An exposed β-strand poses a double problem for a binder: its backbone needs hydrogen-bond partners, while the surrounding side chains need complementary shape and charge. On this target, a truncated BolA protein from Alphaproteobacteria, those surroundings mixed histidines and charged residues with nonpolar patches.

Target sequence: MGLAEEIRSRLQEAFAPTRLEVRNDSARHAGHAGDDGTGESHWHVAIEAPAFADMSRLARHRAVHDALGPDIMGRIHALGLEIG

Starting minibinder, 72 residues: QNYNPGTLTVILQEVEGKDGKPAYDMFIIYPDGRDKVIFFKEFDDLIAKLAELREAAKQSPEVKEFVVEVKQ

Predicted complex (target, then binder):
Amino acid sequence: MGLAEEIRSRLQEAFAPTRLEVRNDSARHAGHAGDDGTGESHWHVAIEAPAFADMSRLARHRAVHDALGPDIMGRIHALGLEIG
Amino acid sequence: QNYNPGTLTVILQEVEGKDGKPAYDMFIIYPDGRDKVIFFKEFDDLIAKLAELREAAKQSPEVKEFVVEVKQ
């Protein structure tokens, strides 16, 4: 299972989102610091789910990191999040 | 609550990474009220993104003020 599918699966399970976009941004960062050449180092997620409405900005960020877990978070170098 | 029409606000915070080394959060609040957060393992990537945001703000007539805050 590729990393995009793992990210999507965990976020779908955790939040049952009404919108979920998972994008590999690694090509935009080729040659920069943090580029490890894997092609899976830089990610963007846009996610919307009812549960986020009552959460602060920090709580939303933390919840998404927790849902992805230390194994996924240990494999990536940057994660951009739009959470609504 | 950092929404201000005409203002692009960036809040930087150093956090503890999973391996005990420093990592970084960048919170971005756009002039239209949208927000985004980016987690970076590498300081240089944080700095490169900040430079990108400053340049984009210069090119955007709706941005009248660019504010950077650093939190501990």
């Amino acid at each position: 299972m590729g990393l995009a599918e793992e990210i999507r699966s965990r976020l779908q399970e955790a939040f049952a989102p009404t919108r979920l976009e998972v994008r590999n941004d690694s090509a935009r960062h080729a040659g920069h610091a943090g580029d490890d050449g894997t092609g899976e180092s830089h990610w963007h997620v846009a996610i919307e789910a009812p549960a986020f409405a009552d959460m602060s900005r920090l709580a939303r960020h933390r919840a998404v990191h927790d849902a992805l877990g230390p194994d996924i978070m240990g494999r990536i170098h940057a994660l951009g999040l739009e959470i609504g | 609550q950092n929404y201000n029409p005409g203002t692009l606000t960036v809040i930087l915070q150093e956090v503890e990474g999973k391996d005990g080394k420093p990592a970084y959060d960048m919170f971005i609040i756009y002039p239209d009220g949208r927000d985004k957060v980016i987690f970076f393992k590498e300081f240089d990537d944080l700095i490169a993104k900040l430079a990108e945001l400053r340049e984009a703000a210069k090119q955007s007539p709706e941005v009248k003020e660019f504010v950077v805050e650093v939190k501990q």

The binder's third strand paired with the target's, with Val37, Phe39 and Lys41 making backbone hydrogen bonds to target Leu81, Leu79 and His77, respectively. Its second strand faced the target helix bearing Arg57 and His61. All structures and binding effects here were computed, not measured. Each design was made from, and compared with, the best so far, called the incumbent.

## Design 1: position 36

Valine in place of Lys36 was predicted to be strongly deleterious. The third-strand lysine had rested against target Glu82, and the variant could not be placed reliably. A short, branched side chain may have lacked the reach or polarity needed here.

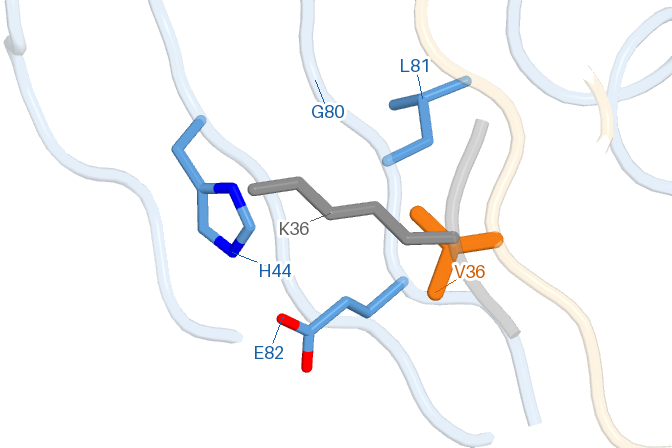
Valine (orange) in place of Lys36 (gray), overlaid on the incumbent's pose, with target His44, Gly80, Leu81 and Glu82 (blue). Dashes in these pictures mark polar contacts in a single prediction; the text counts only contacts that most of the models share.

## Design 2: position 35

Phenylalanine in place of Asp35 was predicted to destabilize the complex. The aspartate, early in the third strand, had formed a salt bridge with target Arg57. No dependable model emerged, but losing that charge pair was a plausible cause.

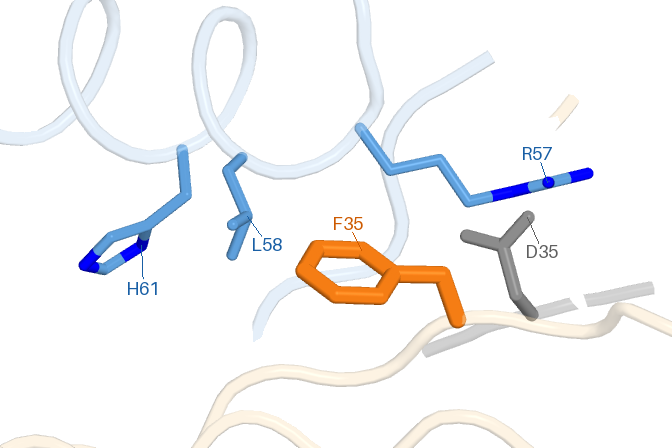
Phenylalanine in place of Asp35, with target Arg57, Leu58 and His61.

## Design 3: position 39

With leucine in place of Phe39, the predicted effect was deleterious. The ring had lain against target His65, Met73 and Leu79. The variant's placement was uncertain, though leucine, also nonpolar, perhaps offered too little surface to span that patch.

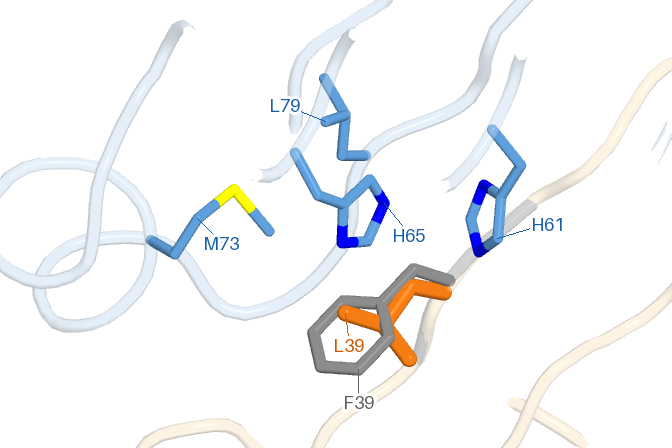
Leucine in place of Phe39, with target His61, His65, Met73 and Leu79.

## Design 4: positions 40, 42 and 45

Methionine in place of Phe40, tryptophan in place of Glu42 and leucine in place of Asp45 were together predicted to destabilize the complex severely. Phe40 had covered target Ala78, loop residue Glu42 had grazed target Gly34, and helical Asp45 had hydrogen-bonded to target His42. Leucine's side chain cannot make that bond, but the combined changes and an unreliable model left the blame unassigned.

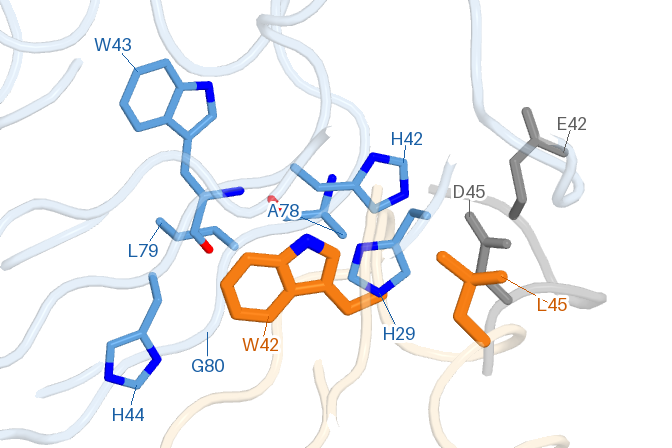
Leucine in place of Asp45 and tryptophan in place of Glu42, overlaid on the incumbent's pose, with target residues including His42, His44 and Ala78.

## Design 5: positions 29, 39 and 40

Combining valine in place of Ile29, alanine in place of Phe39 and methionine in place of Phe40 was predicted to be deleterious. Ile29 had met target Arg57, while the phenylalanines covered target His65, Met73, Ala78 and Leu79. The new contacts were unresolved, although the collective loss of nonpolar surface probably hurt.

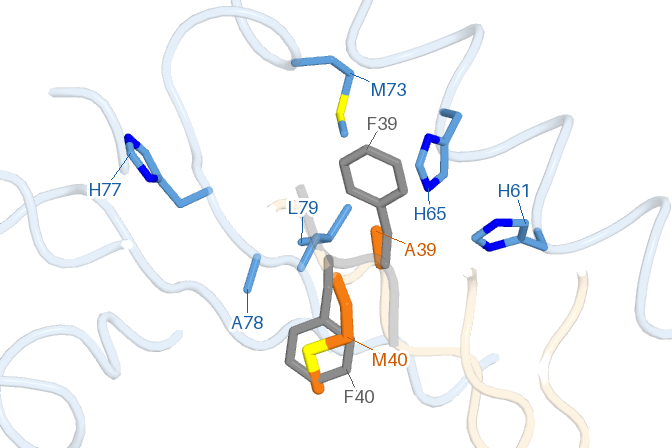
Alanine in place of Phe39 and methionine in place of Phe40, overlaid on the incumbent's pose, with target residues including His65, Met73 and Ala78.

## Design 6: position 25

Tyrosine in place of Asp25 was predicted to destabilize the complex. This second-strand aspartate had touched and hydrogen-bonded to target His61. Tyrosine's hydroxyl may have reached too far to replace that bond, though there was no trustworthy arrangement to inspect.

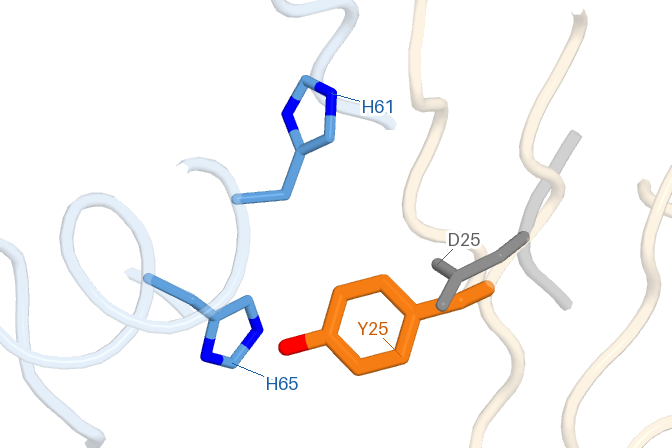
Tyrosine in place of Asp25, with target His61 and His65.

## Design 7: positions 2, 37 and 41

Aspartate in place of Asn2, phenylalanine in place of Val37 and tyrosine in place of Lys41 were jointly predicted to be deleterious. Asn2 had made no lasting contact, Val37 had nestled against target His61 and Leu81, and Lys41 had hydrogen-bonded to the backbone of target Gly74 and Ile76. Crowding or lost bonds were both possible, and the uncertain model could not distinguish them.

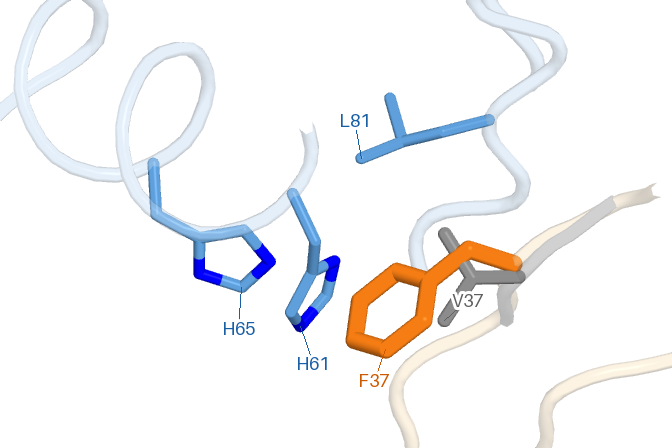
Phenylalanine in place of Val37, overlaid on the incumbent's pose, with target His61, His65 and Leu81.

## Design 8: position 39

Tryptophan in place of Phe39 was predicted to stabilize the complex, and this design became the incumbent. The residue kept its contacts with target His65 and Met73 and its backbone bond to Leu79, while trading side-chain contact with Leu79 for target Ile76, His77 and Ala78. The larger indole apparently bridged the target's helices and strand more fully.

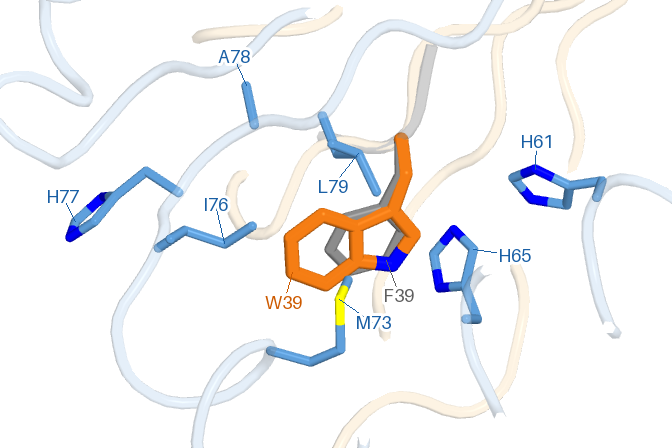
Tryptophan in place of Phe39, with target residues including His65, Met73, Ile76, His77 and Ala78.

## Design 9: positions 27, 38 and 40

Aspartate in place of Phe27, glutamine in place of Ile38 and tryptophan in place of Phe40 had a strongly deleterious predicted effect. The original residues had lain against target Arg57, Gly80 and Ala78, respectively. No convincing complex remained, possibly because polar groups and extra bulk disrupted a close nonpolar fit.

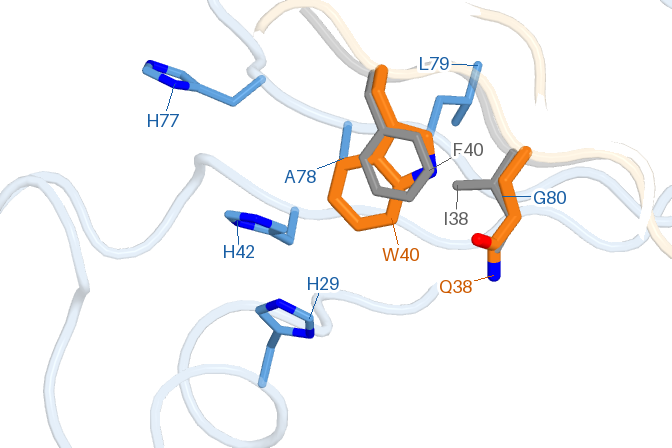
Tryptophan in place of Phe40 and glutamine in place of Ile38, with target residues including His42, Ala78 and Gly80.

## Design 10: position 41

Asparagine in place of Lys41 was predicted to be deleterious. This loop position still held target His77 but lost its hydrogen bonds to the backbone of target Gly74 and Ile76, presumably because asparagine was too short. Elsewhere, binder Lys18 gained a bond to target Gly74, and binder Asp45 lost one to target Gly34.

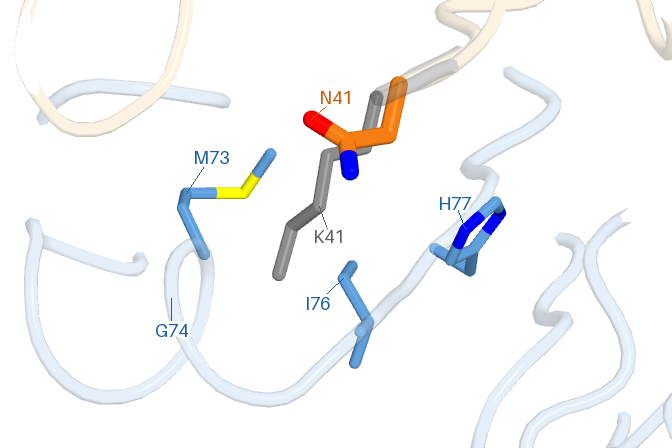
Asparagine in place of Lys41, with target Met73, Gly74, Ile76 and His77.

## Design 11: positions 4, 36 and 42

Isoleucine in place of Asn4, glutamate in place of Lys36 and tyrosine in place of Glu42 were together predicted to be beneficial, and all were carried forward. Position 4 made no persistent contact either way. Glu36 gained a hydrogen bond to target His44 despite lying against like-charged target Glu82, and Tyr42 settled onto target His77, which glutamate had only brushed. Binder Asp45 also gained a bond to target His42, while Lys41 lost its bond to target Ile76. No single substitution could be credited.

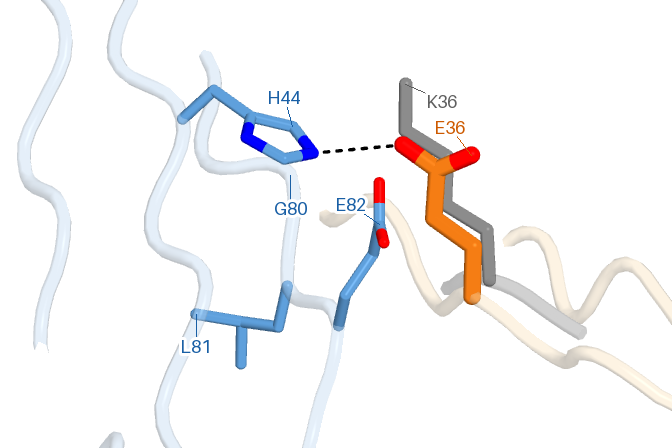
Glutamate in place of Lys36, with target His44, Gly80, Leu81 and Glu82.

## Design 12: position 39

Histidine in place of Trp39 was predicted to destabilize the complex. It retained the backbone bond and contacts with target His65 and Met73 but lost target Ile76, His77 and Ala78, although binder Lys18 now reached Met73. As with leucine, the side chain seemed too small for the patch.

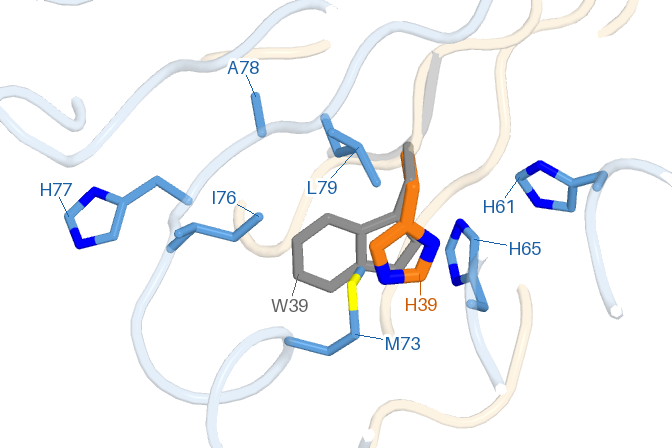
Histidine in place of Trp39, with target residues including His65, Met73, Ile76, His77 and Ala78.

## Design 13: position 42

Restoring glutamate in place of Tyr42 was predicted to be neutral, so tyrosine stayed. Glutamate merely skimmed target Gly34 and His77, while binder Lys41 recovered its bond to target Ile76. This suggested that the gain in design 11 owed little to the tyrosine.

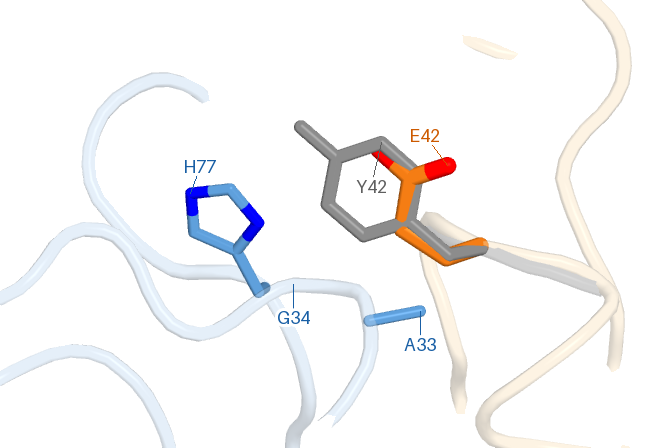
Glutamate in place of Tyr42, with target Ala33, Gly34 and His77.

## Design 14: positions 25, 27 and 35

Asparagine in place of Asp25, leucine in place of Phe27 and glutamate in place of Asp35 were predicted to be deleterious as a set. Leu27 still touched target Arg57, and Glu35 preserved the salt bridge. However, Asn25 lost the hydrogen bond to target His61, and binder Val37 exchanged packing against target Leu81 for Arg57. Either change might have contributed.

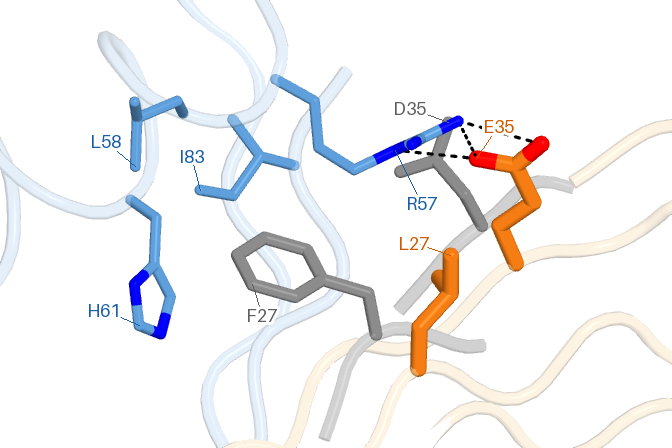
Glutamate in place of Asp35 and leucine in place of Phe27, with target Arg57, Leu58, His61 and Ile83.

## Design 15: position 18

Tyrosine in place of Lys18 was predicted to stabilize the complex greatly, giving a new incumbent. The loop lysine had lacked a steady partner in the previous incumbent. Tyrosine lay against target Pro70 and Met73 and hydrogen-bonded to target His65. A ring tipped with a hydroxyl probably suited this nonpolar patch with its polar rim.

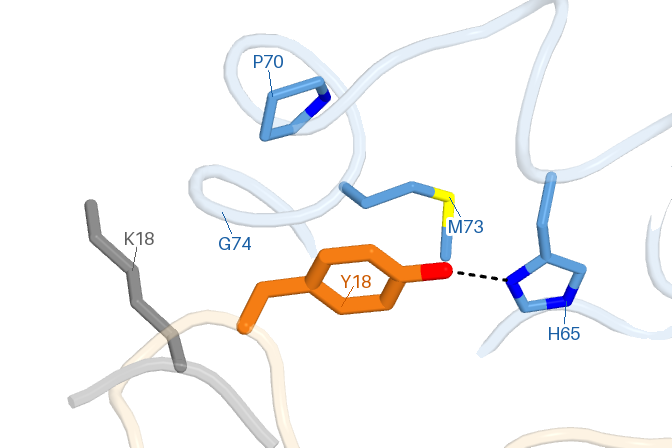
Tyrosine in place of Lys18, with target His65, Pro70, Met73 and Gly74.

## Design 16: position 37

For leucine in place of Val37, the predicted effect was deleterious. Contact with target His61 and the backbone bond to target Leu81 survived, but packing against Leu81 did not. Binder Asp25 and Ile29 also lost packing against target His61 and Arg57, respectively, as though the longer side chain had wedged the surfaces apart.

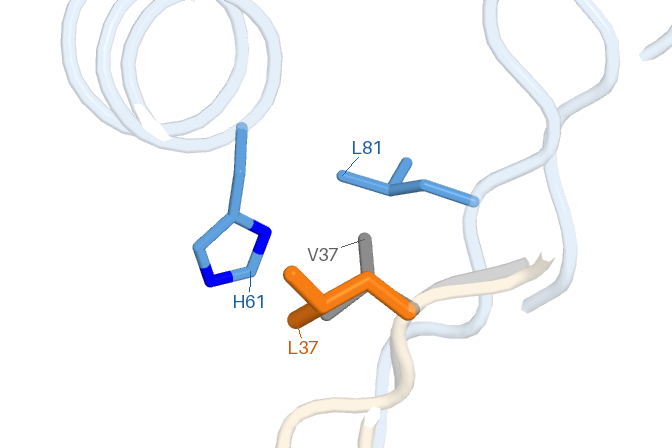
Leucine in place of Val37, with target His61 and Leu81.

## Design 17: position 52

Aspartate in place of Glu52 was predicted to be neutral and was not kept. Shortening this helical side chain broke its salt bridge with target Arg28, which apparently contributed little.

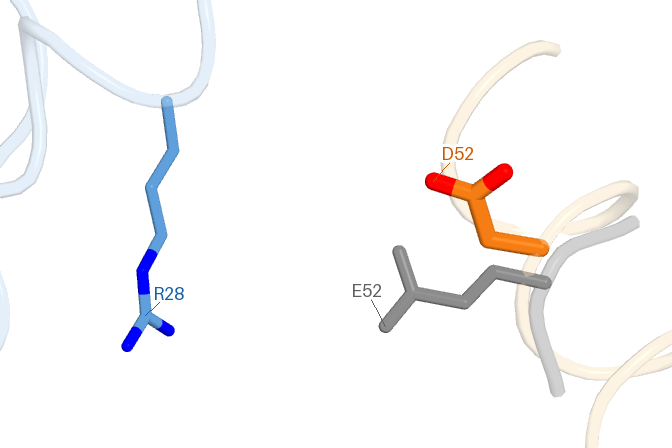
Aspartate in place of Glu52, with target Arg28.

## Design 18: position 52

Lysine in place of Glu52 had a neutral predicted effect, leaving the incumbent unchanged. The bridge to target Arg28 again disappeared, and lysine found no stable partner. Water may have screened the charges enough to make even reversal harmless.

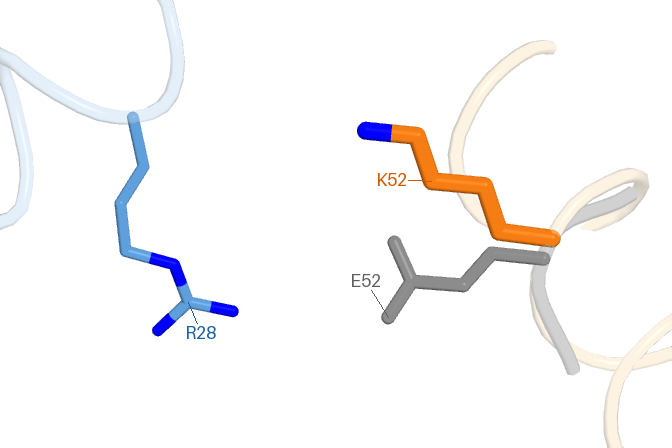
Lysine in place of Glu52, with target Arg28.

## Design 19: positions 27, 40 and 42

Asparagine in place of Phe27, methionine in place of Phe40 and asparagine in place of Tyr42 were together predicted to destabilize the complex. Asn27 lost hold of target Arg57 and His61, Met40 only grazed target His77 and Ala78, and Asn42 traded packing for a hydrogen bond to His77. Binder Asp25 and Tyr18 disengaged from target His61 and Pro70, respectively, and binder Lys49 approached like-charged target Arg28. Removing these rings together seemed to loosen the interface broadly.

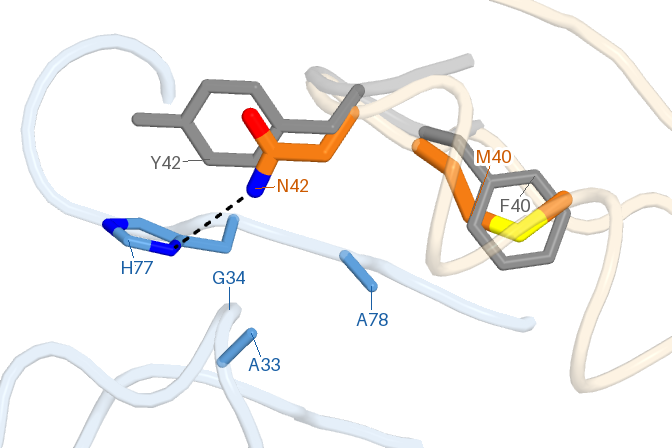
Asparagine in place of Tyr42 and methionine in place of Phe40, with target Ala33, Gly34, His77 and Ala78.

## What the predictions favored

Design 15 was best overall, with far better predicted binding than the start. It carried the substituted residues Ile4, Tyr18, Glu36, Trp39 and Tyr42.

Final sequence: QNYIPGTLTVILQEVEGYDGKPAYDMFIIYPDGRDEVIWFKYFDDLIAKLAELREAAKQSPEVKEFVVEVKQ

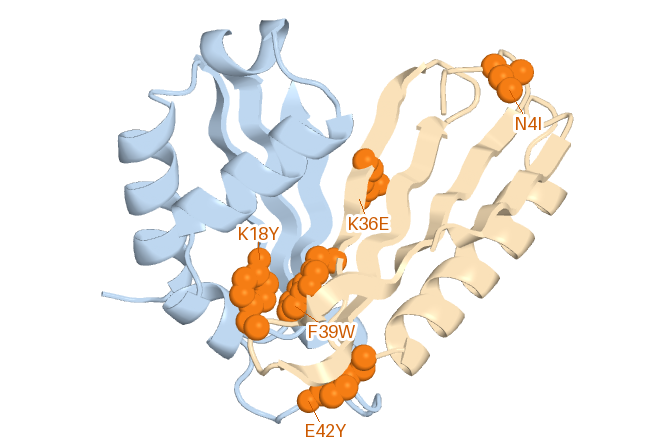
The final complex, with the target pale blue, the binder pale orange and side chains differing from the start as orange spheres.

The predictions favored a binder strand paired with target His77 through Leu81, reinforced by tryptophan at binder position 39 and tyrosine at 18, both meeting target His65 and Met73. They preferred compact valine at 37, lysine at 41 and a long polar side chain at 36, with aspartates at 25 and 35 facing target His61 and Arg57. Support for keeping binder Phe27, Ile29, Ile38, Phe40 and Asp45 was less direct, coming only from combined substitutions. Positions 42 and 52 tolerated the single changes tried. The predictions argued against shrinking residues 36, 39 or 41, enlarging 37, or replacing the acids at 25 and 35 with aromatic rings.